# Designing an antibody Fv against a Bacillus LuxR-type protein

An arginine flanked by two glutamates marked the binding site on the target, an HTH luxR-type domain-containing protein from Bacillus.

Target sequence: MKRMLTERELEVAIYVAKGLTDAEISRKIYVSPRRISTIINHIKEKWHIHSRVELGILVYHYGFIDAPLFSNKESHLFEKVAQ

Starting Fv: VH: EVQLVESGGGLVQPGGSLRLSCAASGFTGNYLSDNWVRQAPGKGLEWVGEIIIYGNETTTHYAESVKGRFTISRDDSKNSLYLQMNSLKTEDTAVYYCARFGLRDSGDDVTLFRNGPWGQGTTVTVSS VL: DIVMTQTPLSLSVTPGQPASISCKSSQSLAYNEDYSKLNWVLQKPGQSPQRLIYENDFRDSGVPDRFSGSGSGTDFTLKISRVEAEDVGVYYCMQSLRGRTFGQGTKLEIK

A model of the two together, with the target as the first chain:
Amino acid sequence: MKRMLTERELEVAIYVAKGLTDAEISRKIYVSPRRISTIINHIKEKWHIHSRVELGILVYHYGFIDAPLFSNKESHLFEKVAQ
Amino acid sequence: EVQLVESGGGLVQPGGSLRLSCAASGFTGNYLSDNWVRQAPGKGLEWVGEIIIYGNETTTHYAESVKGRFTISRDDSKNSLYLQMNSLKTEDTAVYYCARFGLRDSGDDVTLFRNGPWGQGTTVTVSS
Amino acid sequence: DIVMTQTPLSLSVTPGQPASISCKSSQSLAYNEDYSKLNWVLQKPGQSPQRLIYENDFRDSGVPDRFSGSGSGTDFTLKISRVEAEDVGVYYCMQSLRGRTFGQGTKLEIK
Repeated sequence: MKRMLTERELEVAIYVAKGLTDAEISRKIYVSPRRISTIINHIKEKWHIHSRVELGILVYHYGFIDAPLFSNKESHLFEKVAQ
Repeated sequence: EVQLVESGGGLVQPGGSLRLSCAASGFTGNYLSDNWVRQAPGKGLEWVGEIIIYGNETTTHYAESVKGRFTISRDDSKNSLYLQMNSLKTEDTAVYYCARFGLRDSGDDVTLFRNGPWGQGTTVTVSS
Repeated sequence: DIVMTQTPLSLSVTPGQPASISCKSSQSLAYNEDYSKLNWVLQKPGQSPQRLIYENDFRDSGVPDRFSGSGSGTDFTLKISRVEAEDVGVYYCMQSLRGRTFGQGTKLEIK
């Protein structure tokens, strides 16, 4: 797996996909906001992306979050975004 | 609460086979590294192998000492991990632990927990 | 295989005093310029092991902040700022860069 994230990277990526800010993630995992930003940059480099929107899309695309995680309401949102 | 329970240990002769099971309850997820770790009597910990669920992908890795003799598998419908041990040797005598490293949903929409439960172990004795 | 070597193999510490355990790997454990695939595991007497620290310096959930990991490349250290009675047990470093390999363990005892 050439694009495999570390345990910490994956946790941060999932929080980003759930819509948390760096400050919110920092409080959840007891890591400075500066370090969160560095971790996010490493994820972006590894996945060859530039934005948090792309990061969230790839978290779902690679299967780290199931569509039903947000209930059936969120499944409509995914179909809309994919257009 | 996530719990792991190993079973299937026992006494077996050299050259024999044995299958260990690890039943997990509670947390499941799309990133799991399920491991077998053993501890020979009076000795330290020795990693045996892992099966990793990484989003849509699954892979296995083994320690050199067991490669070709041991096989790790999962049954997702039972949330269970297995270790098939063939061509057993006396140096395989140990307590076998299963351990799960992964992300655990807290049950709310936002919070994840990182918790790596280990089972209580099951004893394998390989002796004539 | 990556070989992990711990020092000391045994430690006896007065309660409230610091403790330090060293771990050396035969190959670099650097994942990137910022973190390494080095873990610390504790096995308390009569208990199953538990992971304390992963990726060099990140504590698992519920692990007290008196435990800290540091190091890079091939040299790593676990520090306990003030040892408590419940810290007794055997501490293992474990690399997770290529498979997993434990060190021999460091037994921590209270004087």

All structures and binding effects described here were predicted, and none was measured. Binder residues carry the prefix HC (heavy chain) or LC (light chain), while unprefixed residues belong to the target. Numbering is sequential along each chain. Each round modified the working design, the best up to that point.

## 1. HC Y54D/N56Y

In CDR-H2, HC Tyr54 lay against Met4 and Phe64 and hydrogen-bonded to the Arg3 and Leu5 backbones. HC Asn56 bonded to the His61 and Tyr62 backbones. The variant was predicted to underperform the working design badly and had no reliable pose. Aspartate probably suited the hydrophobic patch poorly, though neither change was isolated.

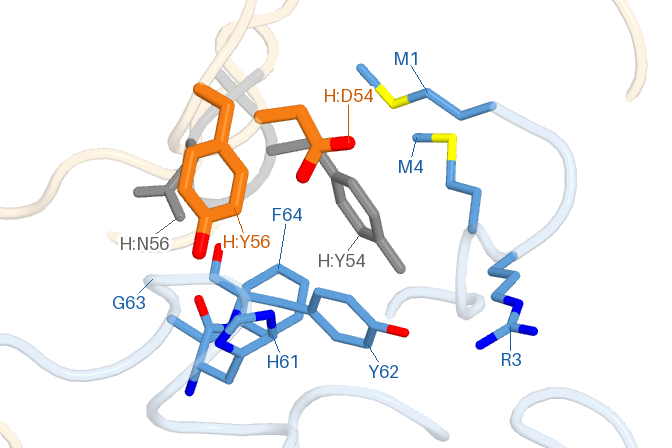
HC Y54D/N56Y overlaid on the earlier pose near Met4, Tyr62 and Phe64, with old side chains gray, new ones orange and target residues blue. Only one of the repeated predictions is pictured each time, with dashes for its possible hydrogen bonds; a bond that most other predictions lack is treated as absent in the text.

## 2. HC Y54V/LC Y31F

HC Tyr54 covered Met4 and Phe64, while LC Tyr31 in CDR-L1 touched Thr6 and hydrogen-bonded to Lys46 and the Met4 backbone. In predicted binding, the pair was a large step backward. No dependable pose emerged, but both changes removed hydrogen-bonding hydroxyls, a plausible cost.

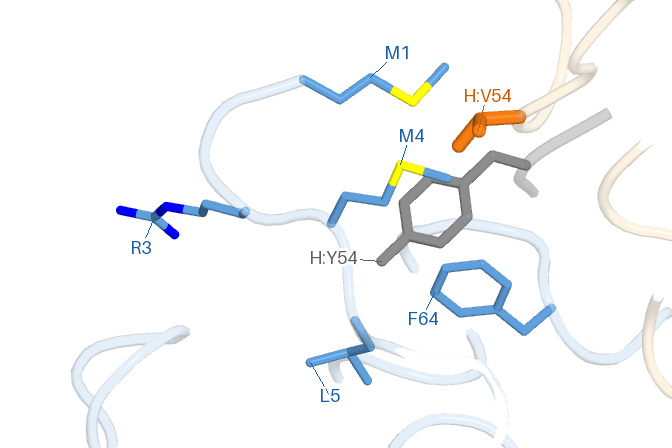
HC Y54V overlaid on the earlier pose beside Met4, Leu5 and Phe64.

## 3. HC R114K/LC E55D

HC Arg114 in CDR-H3 formed a salt bridge with Glu11. LC Glu55 in CDR-L2 hydrogen-bonded to Thr6 and the Glu7 and Arg8 backbones. Computed affinity declined. The lysine found no stable partner, and the aspartate only grazed Thr6 and Arg8. Both charges were conserved, so reach and geometry probably mattered.

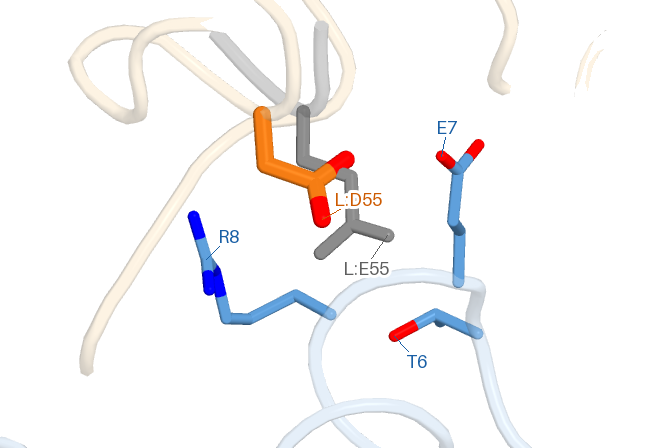
LC E55D beside Thr6, Glu7 and Arg8.

## 4. HC Y54T/L112F

HC Tyr54 rested on Met4 and Phe64, and HC Leu112 in CDR-H3 on Ile14 and Tyr15. With both replaced, predicted affinity fell steeply. The binder could not be placed reliably, so lost packing at one site and crowding at the other remained guesses.

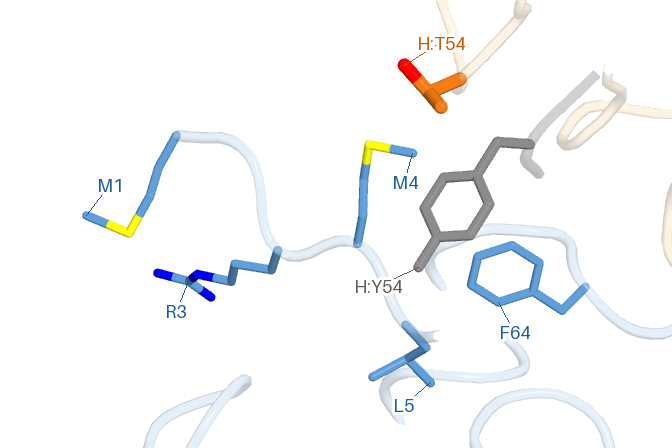
HC Y54T near Met4, Leu5 and Phe64.

## 5. HC N56Y/LC Y54V

HC Asn56 bonded to the His61 and Tyr62 backbones, while framework residue LC Tyr54 contacted Glu7 and Arg8. Together, the changes appeared to favor binding in the model, and both entered the working design. HC Tyr56 kept the backbone-to-backbone bond with Tyr62 and added packing against Tyr62 and Gly63, whereas LC Val54 hardly reached the target. The added packing may have helped, but the valine's share was unknown.

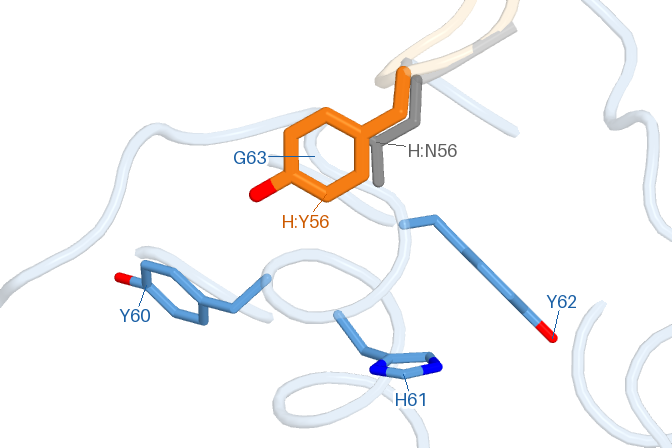
HC N56Y beside His61, Tyr62 and Gly63.

## 6. HC D108E/LC E55S

HC Asp108 in CDR-H3 only brushed Lys28. LC Glu55 held Thr6 through Arg8, now also with a salt bridge to Arg8. Carrying both changes, the binder formed a far weaker predicted interaction, with no trustworthy pose. The short, neutral serine was the likelier cause.

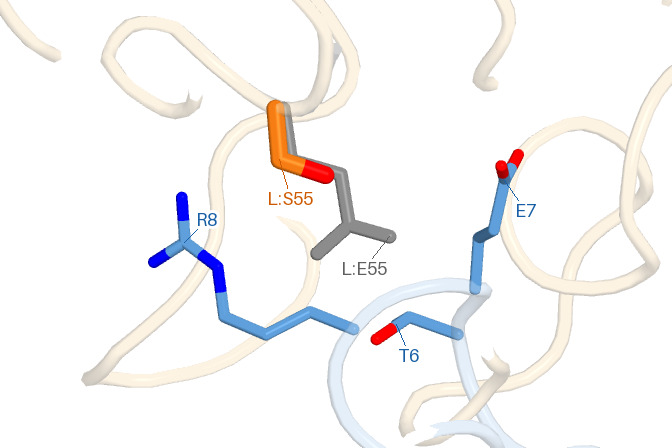
LC E55S overlaid on the earlier pose near Thr6, Glu7 and Arg8.

## 7. LC K37L/E55Y

LC Lys37 in CDR-L1 grazed Thr6, where LC Glu55 began its hydrogen-bond network. This binder was predicted to fall far short of the working design. The leucine made no lasting contact. The tyrosine kept packing and a backbone bond at Arg8, but lost the salt bridge and the bonds to Thr6 and Glu7, probably explaining the drop.

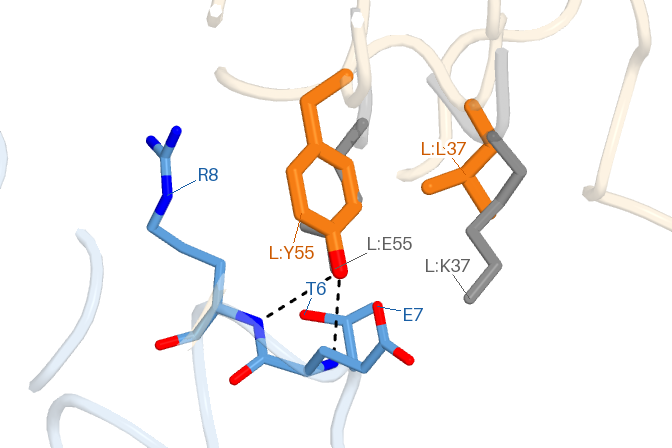
LC K37L/E55Y beside Thr6, Glu7 and Arg8.

## 8. HC Y56F/G102K

HC Tyr56 lay against Tyr62 and Gly63, and HC Gly102 in CDR-H3 skimmed Glu7. For modelled binding, this was a major setback, and the pose was uncertain. Lysine may not have fitted in the glycine's space, although the lost hydroxyl could also have mattered.

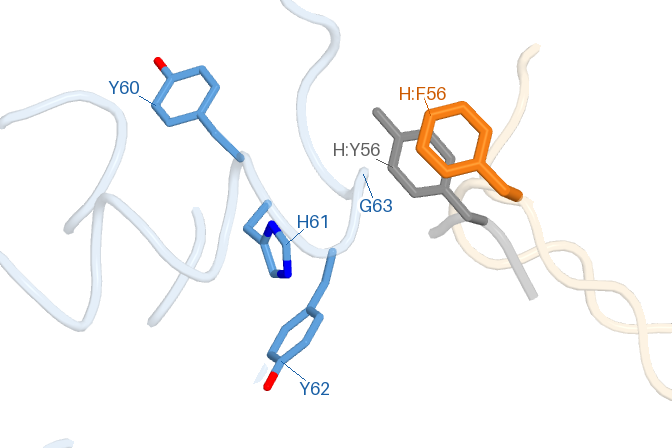
HC Y56F overlaid on the earlier pose beside Tyr62 and Gly63.

## 9. HC F101Y/D109T

In CDR-H3, HC Phe101 had no stable target contact, and HC Asp109 bonded to Lys18 through its own backbone. In silico, affinity declined. The tyrosine stayed out of contact and the threonine kept the bond, so the contacts did not explain the loss.

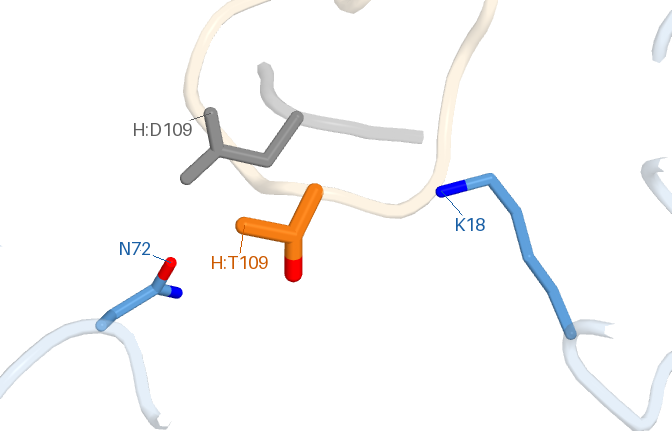
HC D109T near Lys18 and Asn72.

## 10. HC Y31F/LC Y31E

HC Tyr31 in CDR-H1 touched Leu10, Ile14 and Phe64, while LC Tyr31 hydrogen-bonded to Lys46 and the Met4 backbone. With these changes, predicted affinity climbed, and both were carried forward. HC Phe31 sat against Glu7 and Leu10. LC Glu31 retained contact with Thr6 and formed a salt bridge with Lys46. That pairing may have outweighed repulsion from nearby Glu9, though either change could have supplied the gain.

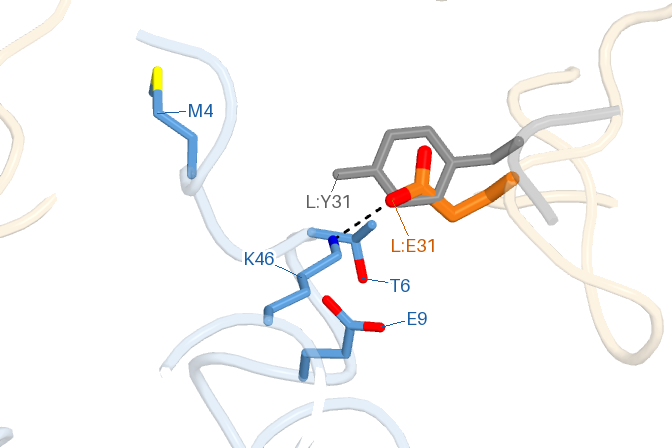
LC Y31E among Thr6, Glu9 and Lys46.

## 11. HC L112V/LC E31N

HC Leu112 spanned Glu11, Ile14 and Tyr15, and LC Glu31 paired with Lys46. The changes appeared to disfavor modelled binding strongly. Of those three partners the valine kept only Tyr15, and the asparagine held nothing steadily. LC Glu33 picked up Lys46, apparently too little to offset these losses and others in CDR-H2.

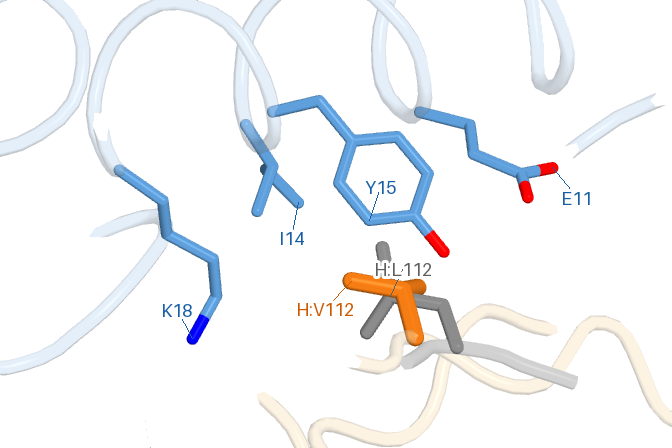
HC L112V near Glu11, Ile14 and Tyr15.

## 12. HC L112V/G116S

HC Leu112 covered Glu11, Ile14 and Tyr15, while HC Gly116, also in CDR-H3, had no regular target partner. The variant's predicted interaction was weaker than the working design's. Valine retained Glu11 and Tyr15 but missed Ile14, and serine stayed off the target. Reduced packing or an altered loop shape could have been responsible.

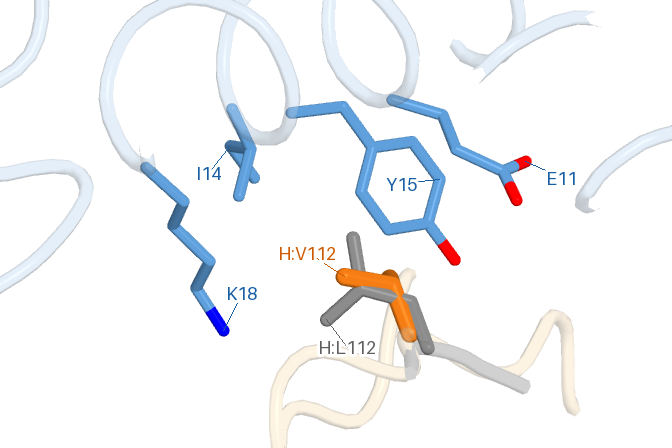
HC L112V beside Ile14, Tyr15 and Lys18.

## 13. HC Y54I/G55R

HC Tyr54 contacted Met4, Phe64 and the Leu5 backbone, and HC Gly55 lightly touched Tyr62 through Phe64. The variant was predicted to roughly match the working design and was not adopted. Isoleucine packed against Tyr62 and Phe64. The arginine residue bonded to the Tyr60 and Tyr62 backbones and lay along Tyr62 and Gly63. These contacts may have compensated for those lost with the ring.

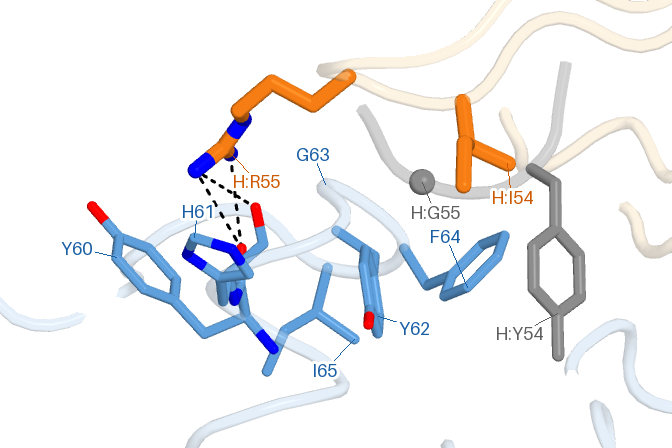
HC Y54I/G55R near Tyr60, Tyr62 and Phe64, with the old binder overlaid on the new pose.

## 14. HC G55N/LC N32Q

HC Gly55 skimmed Tyr62 through Phe64, and LC Asn32 in CDR-L1 rested against His42. In computed binding, the pair was a step backward. HC Asn55 gained packing on Tyr62, but HC Tyr56 lost its backbone bond there, and LC Gln32 left His42 to graze Arg3 and Lys46. The losses probably outweighed the new contacts.

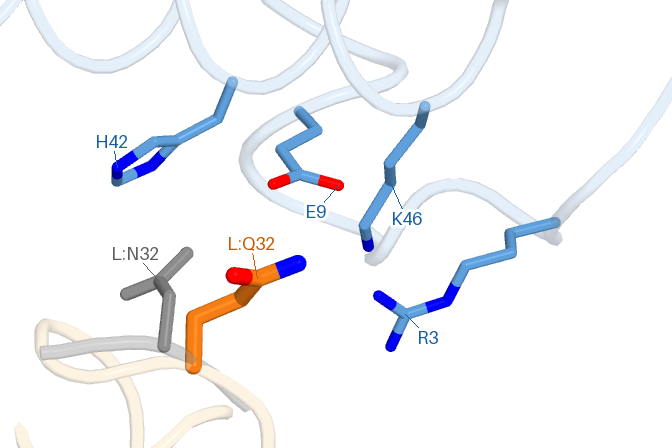
LC N32Q near Arg3, His42 and Lys46.

## 15. HC G55V/LC E31Q

HC Gly55 sat beside Tyr62 through Phe64, and LC Glu31 bridged to Lys46. Computed affinity declined sharply, leaving no credible pose. Glutamine removed the charge, and a branched valine may have strained CDR-H2.

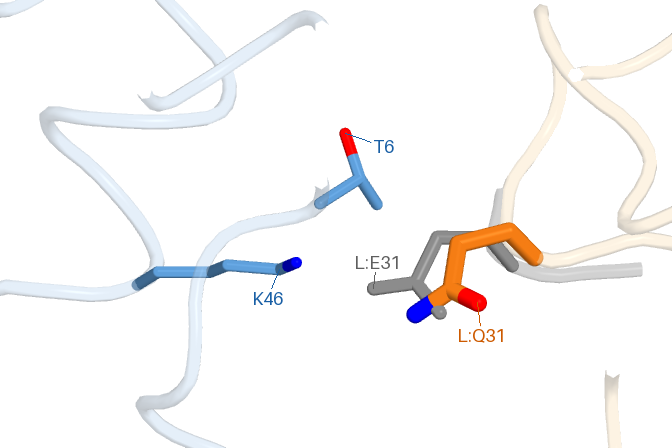
LC E31Q beside Thr6 and Lys46.

## 16. HC L112V/LC E31D

HC Leu112 lay across Glu11, Ile14 and Tyr15, while LC Glu31 engaged Thr6 and Lys46. With both shortened, predicted affinity slipped. Valine kept all three partners, and aspartate bridged to Arg3 as well as Lys46. Apart from a lost bond between the HC Val110 backbone and Lys18, the contacts offered little explanation.

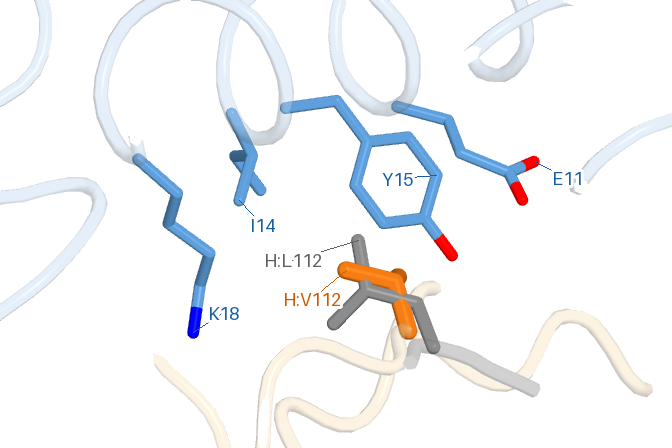
HC L112V among Glu11, Ile14, Tyr15 and Lys18.

## 17. HC F101I/LC Y35Q

HC Phe101 now grazed Glu7. LC Tyr35 in CDR-L1 nestled among Arg8, Glu9 and His42, hydrogen-bonding to Glu9. Together, the changes appeared to disfavor predicted binding heavily. Isoleucine still only grazed Glu7, while glutamine traded the ring's contacts for a bond to Thr6. HC Asn30 also lost Gly63 and Phe64, suggesting a wider shift in the interface.

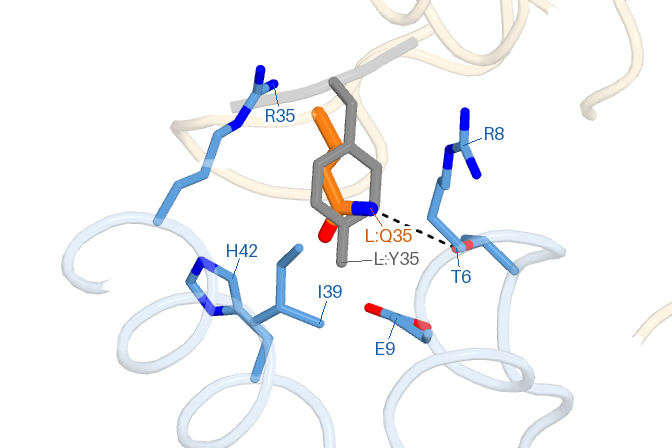
LC Y35Q near Thr6, Arg8, Glu9 and His42.

## 18. HC D109Y/LC E55N

The HC Asp109 backbone bonded to Lys18, and LC Glu55 gripped Thr6 through Arg8. Carrying these changes, the binder formed a much weaker modelled interaction and had no reliable pose. Loss of the glutamate's reach and charge was a likely cause, consistent with its other replacements.

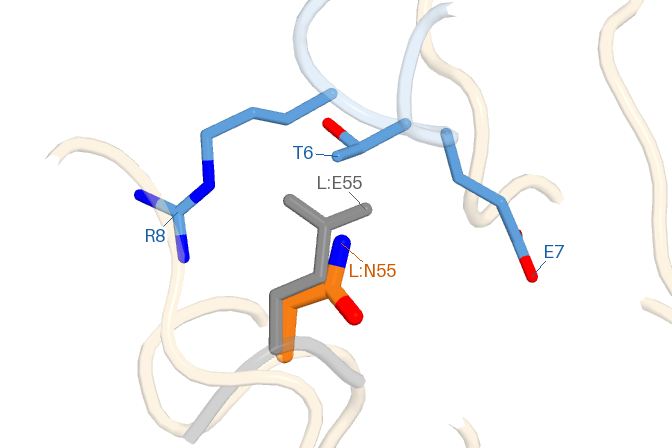
LC E55N overlaid on the earlier pose beside Thr6, Glu7 and Arg8.

## The final design and the target's preferences

The best design came from round 10 and carried HC Y31F/N56Y and LC Y31E/Y54V. It was predicted to bind far better than the starting Fv, with a confidently modelled interface.

Final Fv: VH: EVQLVESGGGLVQPGGSLRLSCAASGFTGNFLSDNWVRQAPGKGLEWVGEIIIYGYETTTHYAESVKGRFTISRDDSKNSLYLQMNSLKTEDTAVYYCARFGLRDSGDDVTLFRNGPWGQGTTVTVSS VL: DIVMTQTPLSLSVTPGQPASISCKSSQSLAENEDYSKLNWVLQKPGQSPQRLIVENDFRDSGVPDRFSGSGSGTDFTLKISRVEAEDVGVYYCMQSLRGRTFGQGTKLEIK

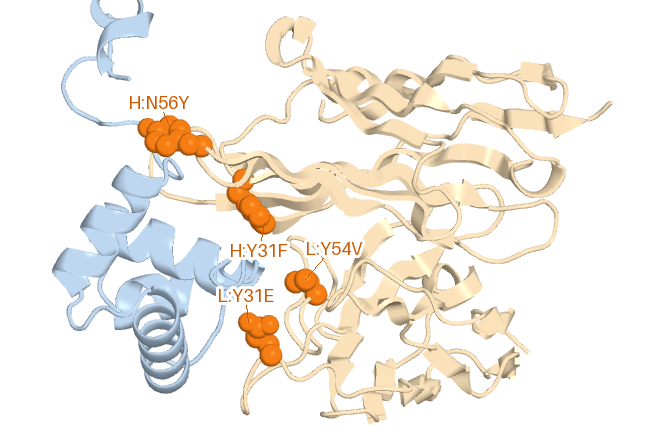
The final complex, with the target pale blue, the binder pale orange and side chains that differ from the start as orange spheres.

Because all changes came in pairs, preferences at single positions remained inferences. In the light chain, the predictions most consistently favored LC Glu55, whose long acidic side chain reached Thr6 through Arg8. They also favored LC Glu31 opposite Lys46 and the aromatic LC Tyr35 against Glu9 and His42.

In the heavy chain, they favored sizeable hydrophobic or aromatic side chains: HC Phe31 at Leu10, HC Tyr54 at Met4 and Phe64, HC Tyr56 at Tyr62, and HC Leu112 at Ile14 and Tyr15. HC Arg114 supplied a complementary charge for Glu11.

The predictions argued against replacing LC Glu55, neutralizing LC Glu31, or exchanging HC Tyr54 for a small or polar residue, although isoleucine was tolerated there alongside HC G55R. Even conservative swaps, such as glutamate to aspartate, arginine to lysine and leucine to valine, accompanied weaker predicted binding at these contacts, suggesting that side-chain length mattered along with chemistry.